The site on this bacterial toxin posed a mixed chemical problem. Hydrophobic and aromatic side chains lay among acidic ones on its helices, next to strands that carried both positive and negative charge. A binder, here a 119-residue nanobody, had to cover the nonpolar surface while leaving the charged groups either paired or exposed to water.

Target sequence: MAGYRLTIRAEADVEAIYEYSILNFGLERASTYFDSLFDRFALLARYPGLGHDYGDITPGLRRFEQARHSIYYSRLDDGDVQILRILGQWQDPLRHL

Starting nanobody sequence: ELQLVESGGGLVQAGGSLTVSCAASGFFFRIYAMGWSRQAPGKERELVAAISRSGSPDYADTVKGRFTISRDNAKNTLYLQMNSLKPEDTAMYYCAKSDYPDDKEADYWGQGTQVTVSG

Predicted starting complex, target first:
């Protein structure tokens, strides 16, 4: 079964999202969103083509929007998916893509 | 820096009980499946229990019904409650983590805590 793993930066992104969500929406809503985010990671591992091809910016880069965040990921040589970043809609690093 | 620090091992009589703990740091514990492996002298390391990030456990047949794995995500701590201990449970017990959040296979281990079952 195809799997996914997170970079150190992606892990930090997830942790920040979790903390922010608890503080602003409470534990129950934060946990629900958190579970949906990880369900999406698993889905992208199974079907990597679901995201948009951003290879012109960085070879192999793909992007999938999940609610208020964009998931940036790539395929690894072994066929698994690496989650690179999870950025909020206000954190577009390319500014006006 | 990733750290897995086991504690709680010791000497216990056959039929007795013992709980070992693993304090985790340097990674976001909550998102990873975790496990316990053991290695007796002269034997291969074997996974005896694993628990998903949501708390779903799996056990090796040799310990099923006697061992209970659990986790406390607020304390970044993994537990293994061992009941009805047998001399063949004597081993070094290691906290285990995979690089993959959902994968129960181990890529990292701590230094271990010794469990010795006499009788």
């Amino acid at each position: 079964m195809a799997g996914y793993r997170l970079t150190i930066r992606a892990e930090a992104d997830v942790e920040a999202i979790y903390e922010y969500s608890i503080l602003n929406f409470g534990l129950e809503r934060a946990s629900t969103y958190f579970d949906s985010l990880f369900d999406r990671f698993a889905l992208l591992a199974r079907y990597p083509g679901l995201g948009h091809d951003y290879g012109d910016i960085t070879p192999g880069l793909r992007r999938f929007e999940q609610a208020r965040h964009s998931i940036y990921y790539s395929r690894l040589d072994d066929g698994d998916v690496q989650i690179l970043r999870i950025l909020g809609q206000w954190q577009d690093p390319l500014r006006h893509l | 820096e990733l750290q897995l620090v086991e504690s709680g091992g010791g000497l216990v009589q056959a039929g007795g009980s013992l709980t070992v703990s693993c304090a985790a740091s340097g990674f976001f514990f909550r998102i990873y499946a975790m496990g316990w492996s053991r290695q007796a002298p002269g034997k291969e390391r074997e996974l005896v229990a694993a628990i998903s990030r949501s708390g779903s456990p799996d056990y090796a047949d040799t310990v099923k019904g006697r061992f209970t794995i659990s986790r406390d995500n607020a304390k970044n701590t993994l537990y293994l409650q061992m009941n009805s201990l047998k001399p063949e449970d004597t081993a070094m017990y290691y906290c285990a983590k995979s690089d993959y959040p959902d994968d129960k296979e181990a890529d990292y281990w701590g230094q271990g805590t010794q469990v010795t079952v006499s009788g």

Every structure and binding outcome below was computed, not measured. Residues were numbered sequentially along each chain, not by an antibody scheme.

In the starting model, the binder's CDR1 loop lay against target residues E11, V14, E15, Y18, F34 and F38. CDR2 reached target D35 and F38, and CDR3 met target G3, Y4, R5, L6 and D80. Each mutant was made from, and compared with, the best design so far, called the parent sequence.

## Mutant 1

In a word, the prediction for P101->F in CDR3 was worse, and by a wide margin. The binder's proline had rested against target Y4 and L6, whereas the mutant could not be placed reliably on the toxin. Phenylalanine adds bulk and removes proline's restraint on the backbone, and either change may have unsettled the loop.

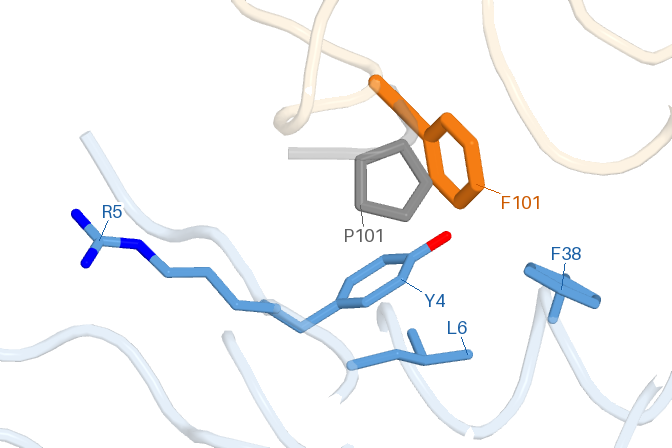
Binder edit P101->F beside target Y4, R5, L6 and F38, with the old side chain gray, the new one orange and target residues blue. Only one of the repeated predictions is pictured each time, with dashes for its possible hydrogen bonds; the description keeps to bonds found in a majority of the models.

## Mutant 2

Edits: R30->W, I31->L, Y100->M and D102->V. Predicted verdict: strongly destabilizing for binding. Binder R30, Y100 and D102 had hydrogen-bonded to target Y18, D80 and Y4, respectively, and binder I31 had touched target E11, F34 and F38. No dependable binding mode emerged. Both CDR1 and CDR3 became less polar, but no single edit could be blamed.

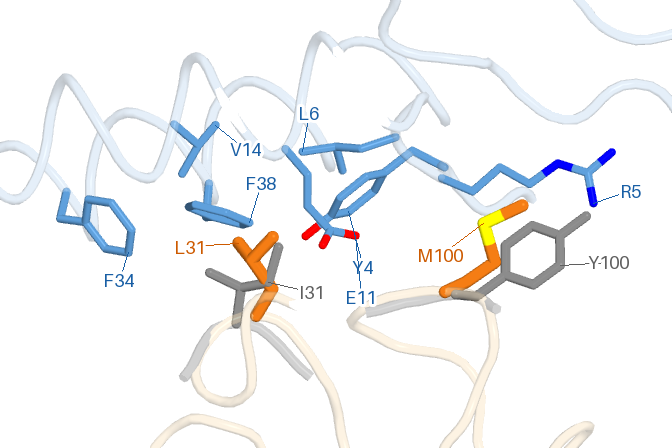
I31->L and Y100->M laid onto the parent's pose, near target Y4, R5, E11, F34 and F38.

## Mutant 3

Modeling suggested that, with F28->M, R30->Q, D99->E and P101->D, the binder lost much of its affinity. In CDR1, F28 had covered target E11, V14, E15, Y18 and F34, and R30 had bonded to target Y18. In CDR3, D99 had grazed target R5, and P101 had met target Y4 and L6. The mutant's placement was uncertain, and the edits' effects could not be separated.

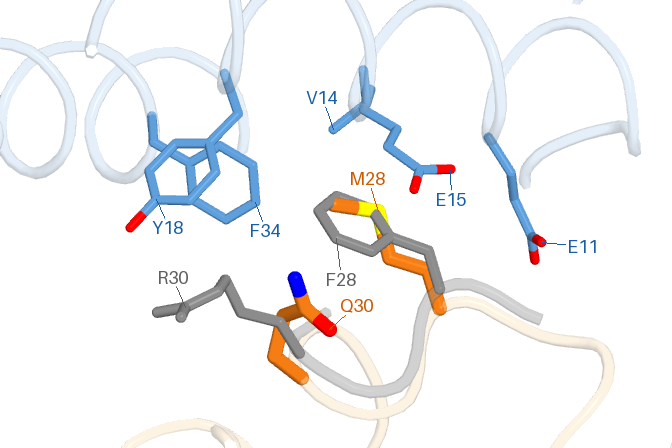
F28->M and R30->Q with target E11, V14, E15, Y18 and F34.

## Mutant 4

According to the prediction, the mutant carrying F28->N, R53->D, Y100->E and D102->M bound far worse than the parent sequence. Binder R53 had formed a salt bridge with target D35, and binder Y100 a hydrogen bond with target D80. Putting acids opposite both aspartates plausibly caused repulsion, although F28 and D102 changed too and no trustworthy complex was available to check.

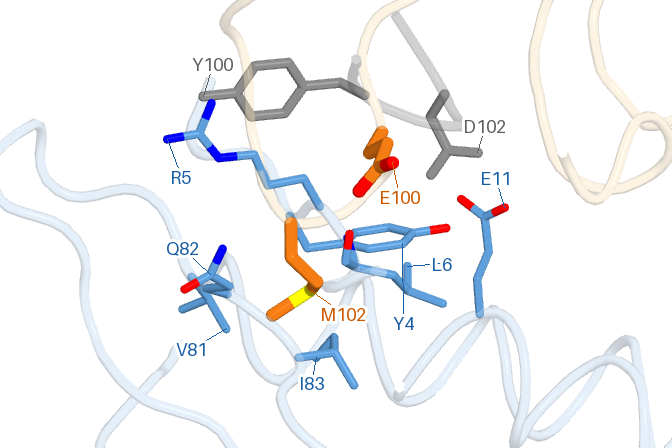
Y100->E and D102->M laid onto the parent's pose, near target Y4, R5, L6 and V81 to I83.

## Mutant 5

With F28->Y, P101->F, D103->R and E105->S in place, the binder fell far short of the parent sequence in predicted binding. Its position on the toxin was unresolved. Binder F28 and P101 had been at the interface, while D103 and E105 had no lasting contacts. P101->F had been very costly alone and could have sufficed here, leaving the other edits unjudged.

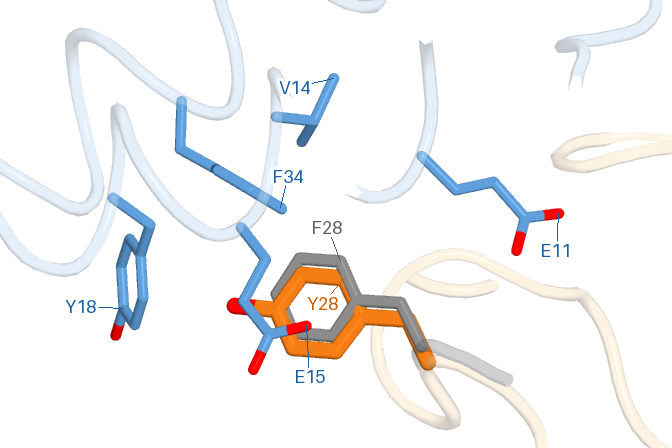
F28->Y with target E11, V14, E15, Y18 and F34.

## Mutant 6

Benchmarked against the parent sequence, the F28->L mutant ranked lower for predicted binding. The binder's phenyl ring had spread across the helical patch around target V14, Y18 and F34. Leucine is also hydrophobic but smaller and not flat, so it may have fitted less well. Its own contacts could not be assigned with confidence.

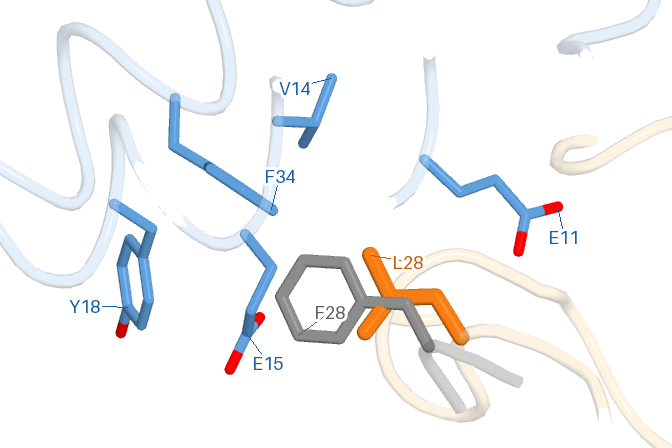
F28->L with target E11, V14, E15, Y18 and F34.

## Mutant 7

Summed up briefly, the computed result of F27->Y, I31->M, R53->K and Y100->F was far worse. Binder F27 had only brushed target E11, but I31 and R53 had engaged the helices, and Y100 had hydrogen-bonded to target D80. Each edit kept its residue's broad chemical class, yet together they left no convincing complex.

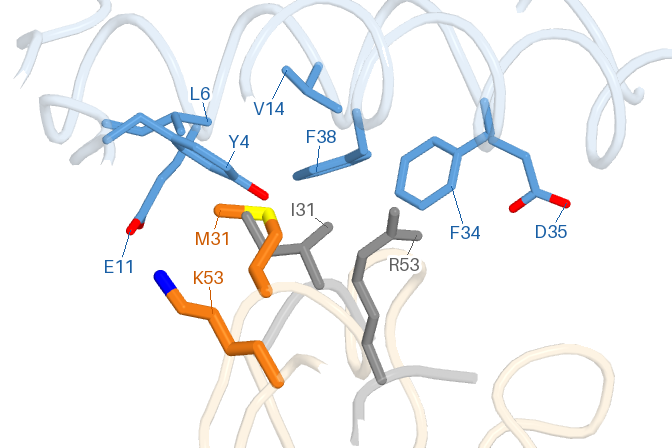
I31->M and R53->K with target residues including E11, F34, D35 and F38.

## Mutant 8

Edit: D103->R in CDR3. Predicted verdict: stabilizing for binding. The aspartate had made no persistent contact, whereas the arginine hydrogen-bonded to the backbone of target M1. Binder P101 also gained contact with target F38. A longer, positive side chain probably suited the surroundings of target D80 better than an acid did. The other edits in mutant 5 had apparently masked this benefit, and D103->R was now carried forward.

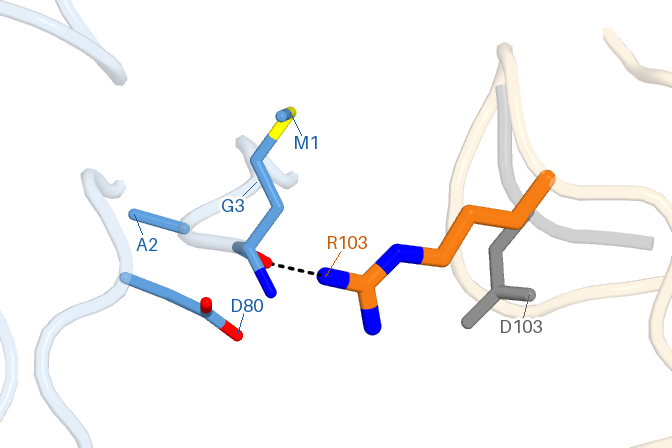
D103->R with target M1, A2, G3 and D80.

## Mutant 9

Modeling suggested that, upon P57->I in CDR2, the binder gained a great deal of affinity. Neither residue touched the target consistently. Elsewhere, binder R103 gained a salt bridge with target D80, and binder I31 lost contact with target E11. Removing the proline may have let CDR2 settle differently, but contacts at position 57 did not explain the gain. P57->I joined D103->R in the parent sequence.

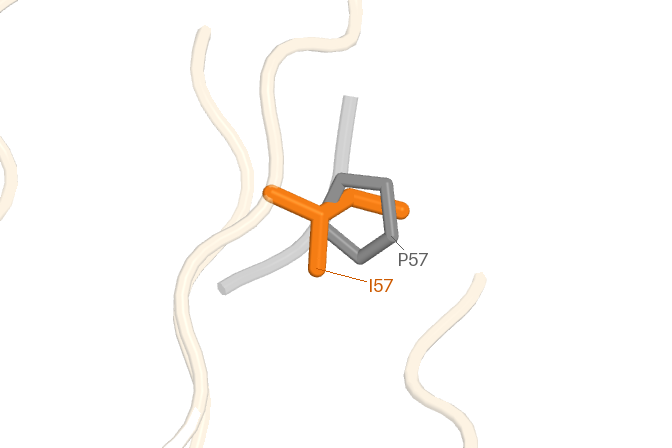
P57->I, with no target residue close enough to be drawn.

## Mutant 10

The mutant with R53->I, D99->E, P101->V and R103->K was predicted to bind far worse than the parent sequence. The edits removed the charge that paired with target D35, replaced the proline against target Y4 and F38, and altered the residues near target R5, M1 and D80. No reliable arrangement was found, and the loss could not be apportioned.

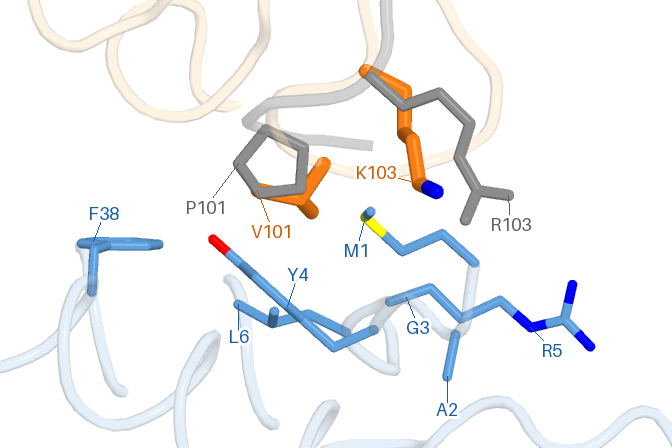
P101->V and R103->K with target M1 to L6 and F38.

## Mutant 11

With F28->N in place, the modeled binder greatly underperformed the parent sequence. Asparagine formed a hydrogen bond to target E15, but gave up the ring's broad packing and the backbone hydrogen bond to target E11. Binder R30 also lost its bond to target Y18. A small polar group seemed a poor exchange for covering this patch.

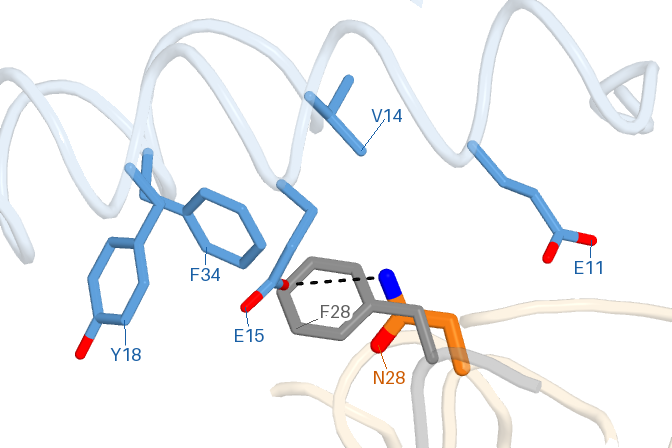
F28->N with target E11, V14, E15, Y18 and F34.

## Mutant 12

Set against the parent sequence, the P101->D mutant ranked far lower for computed binding. Proline had sat against the rings of target Y4 and F38, and the mutant had no well-defined placement. Burying a carboxylate there would be costly, and the loop may also have lost rigidity.

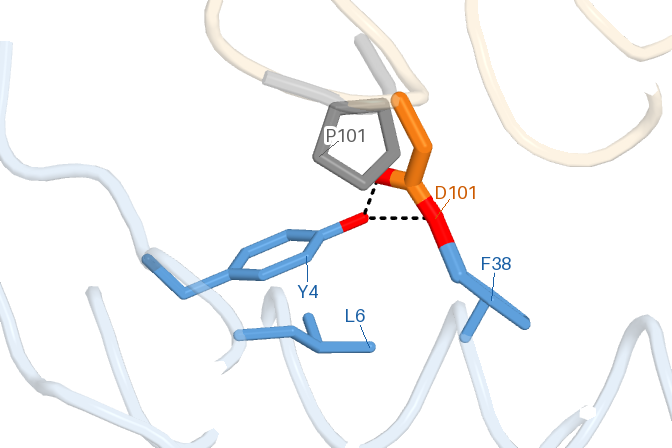
P101->D with target Y4, L6 and F38.

## Mutant 13

The short answer for I31->L in CDR1 was much worse predicted binding. Isoleucine had contacted target F34 and F38. Leucine kept F38 but lost F34, touching target L6 and E11 instead. Since these side chains differ only in where they branch, shape probably mattered here beyond hydrophobicity alone.

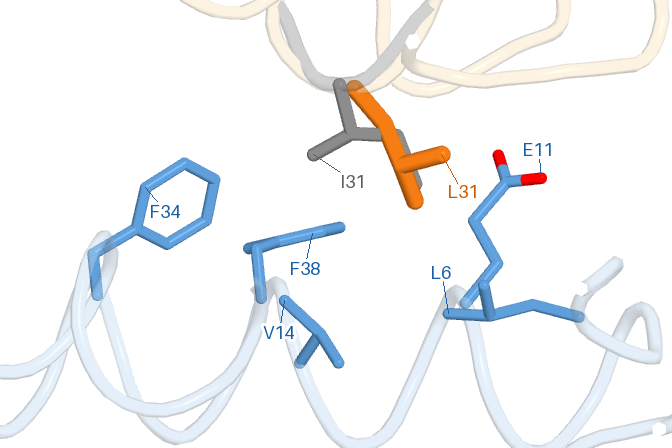
I31->L with target L6, E11, V14, F34 and F38.

## Mutant 14

Edit: F28->W. Predicted verdict: destabilizing for binding. Tryptophan kept the backbone hydrogen bond to target E11 and touched the same residues as phenylalanine, while binder I31 regained contact with target E11. The contacts therefore did not explain the decline, though the larger ring may have fitted less comfortably.

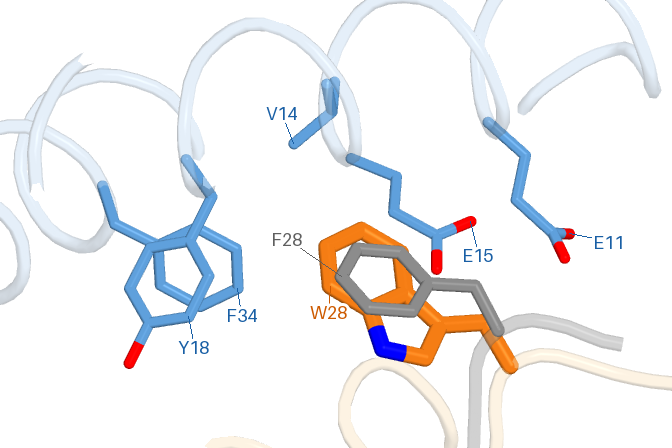
F28->W with target E11, V14, E15, Y18 and F34.

## Mutant 15

Upon F28->P, modeling suggested, the binder lost affinity. Proline still touched target E11 and E15 but no longer reached V14, Y18 or F34. The backbone hydrogen bond to target E11 disappeared, consistent with proline having no amide hydrogen, and binder R30 lost its bond to target Y18.

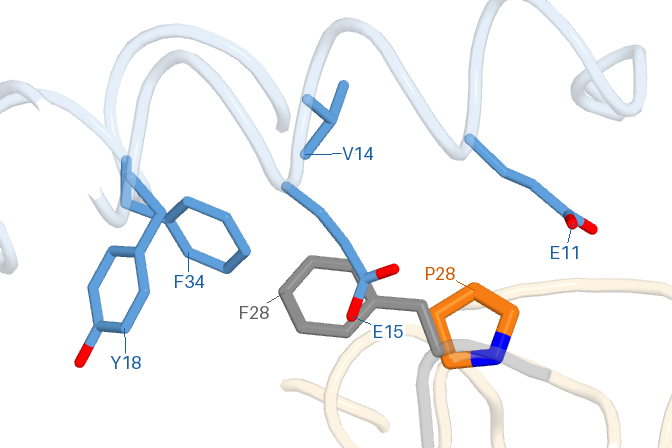
F28->P with target E11, V14, E15, Y18 and F34.

## Mutant 16

According to the prediction, the F27->N mutant bound far worse than the parent sequence. Binder F27 had made only glancing contact with target E11, too little to explain the result, and the mutant could not be positioned with confidence. The ring may have supported the shape of CDR1 from within the nanobody.

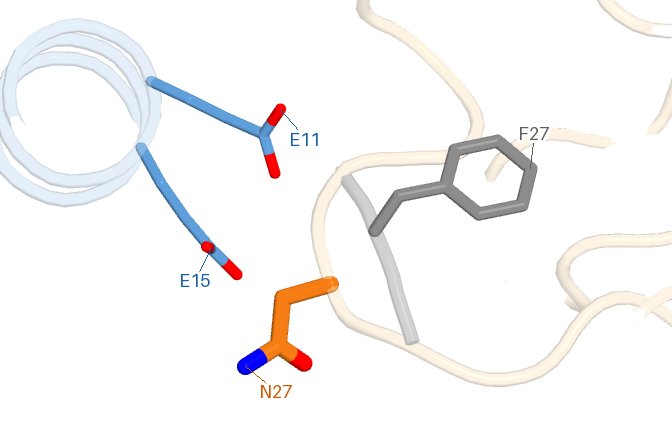
F27->N laid onto the parent's pose, near target E11 and E15.

## Mutant 17

With R53->I alone in place, the binder trailed the parent sequence badly in predicted binding. Isoleucine preserved the contact with target F38 but could not form the salt bridge with target D35. Binder I31 regained contact with target E11. The lost charge pair was the likeliest cause of the drop.

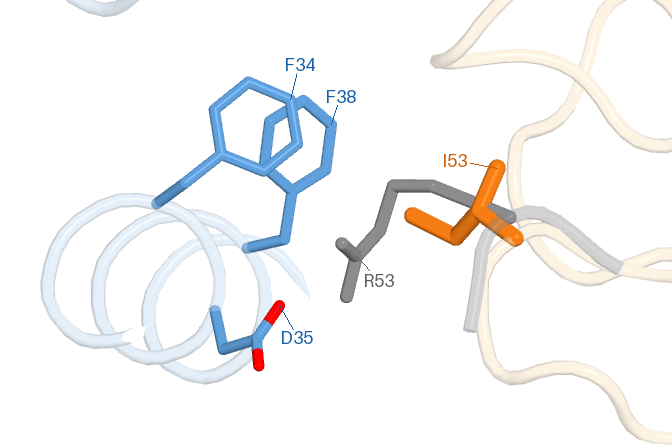
R53->I with target F34, D35 and F38.

## Mutant 18

Compared with the parent sequence, the P101->W mutant ranked far lower for modeled binding. No credible complex showed how tryptophan would meet target Y4 and F38. As with phenylalanine, offering a ring to aromatic neighbors did not help, which suggested a need for proline's compact shape or constrained backbone.

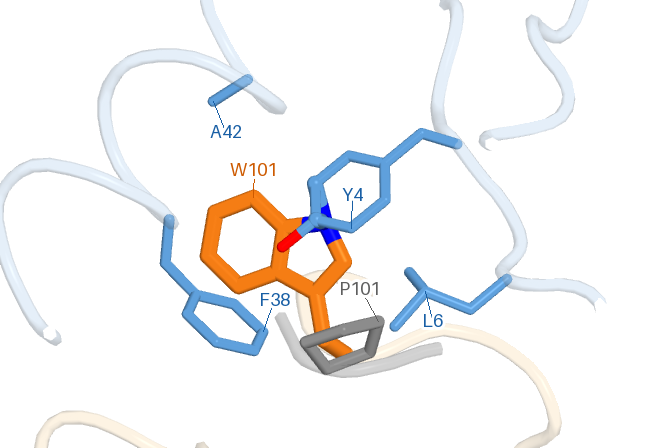
P101->W with target Y4, L6, F38 and A42.

## Mutant 19

In a word, the prediction for S52->T, R103->K, K104->F and A106->P was better. Binder K103 only skimmed target M1, giving up arginine's hydrogen bond there and its salt bridge with target D80. Meanwhile, binder D99 gained a salt bridge with target R5. Binder positions 52, 104 and 106 had no stable target contact before or after. A shift in CDR3 was a possible explanation, but no edit could be credited alone, and all four were kept.

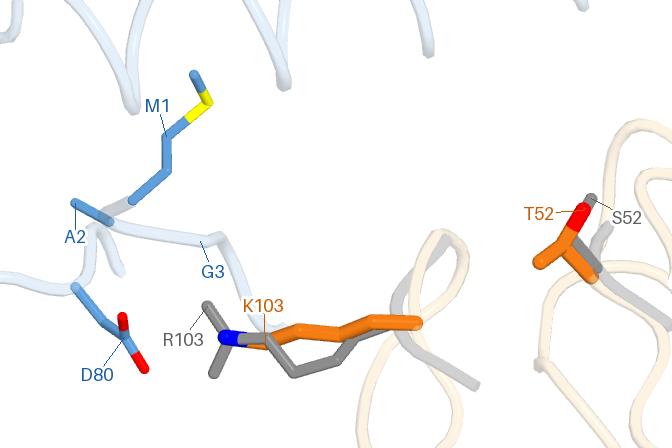
R103->K and S52->T, with target M1, A2, G3 and D80.

## The resulting design

Mutant 19 was the best design overall, with far better predicted binding than the start and a confidently modeled interface. Relative to the start, it carried S52->T, P57->I, D103->K, K104->F and A106->P.

Final nanobody sequence: ELQLVESGGGLVQAGGSLTVSCAASGFFFRIYAMGWSRQAPGKERELVAAITRSGSIDYADTVKGRFTISRDNAKNTLYLQMNSLKPEDTAMYYCAKSDYPDKFEPDYWGQGTQVTVSG

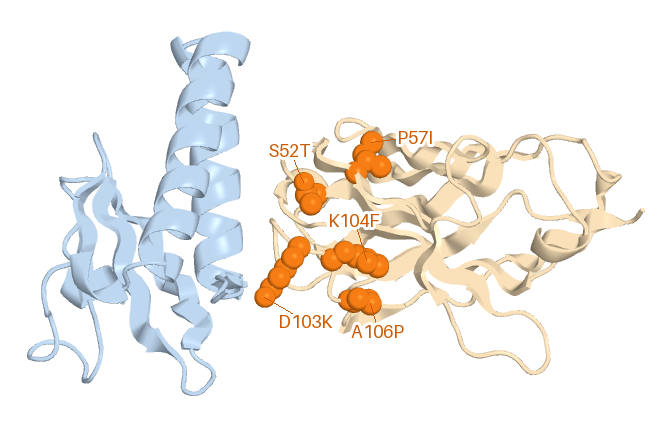
The final complex, with the target pale blue, the binder pale orange and side chains that differ from the start as orange spheres.

## What the predictions favored

On the target's helices, the predictions favored closely fitted hydrophobic side chains: phenylalanine at binder position 28, against target V14, Y18 and F34, and isoleucine at 31, against target F34 and F38. They also favored arginine at 53, paired with target D35. Binder R30 and Y32 added hydrogen bonds to target Y18 and E11, though neither was tested alone.

Along the strands, they favored proline at binder position 101, against target Y4 and L6 and nearby F38. Around it, binder D99 paired with target R5, Y100 bonded to target R5 and D80, and D102 bonded to target Y4, although their separate contributions were not isolated. At binder position 103, arginine was preferred to aspartate, and lysine was compatible with the best design. Positions with little or no target contact mattered too, with isoleucine favored over proline at 57 and phenylalanine over asparagine at 27.

The predictions argued against smaller, larger or polar replacements for binder F28, leucine at 31, loss of the positive charge at 53, and aromatic or acidic residues at 101. All the gains came from edits outside the original contact residues, which the best design kept unchanged.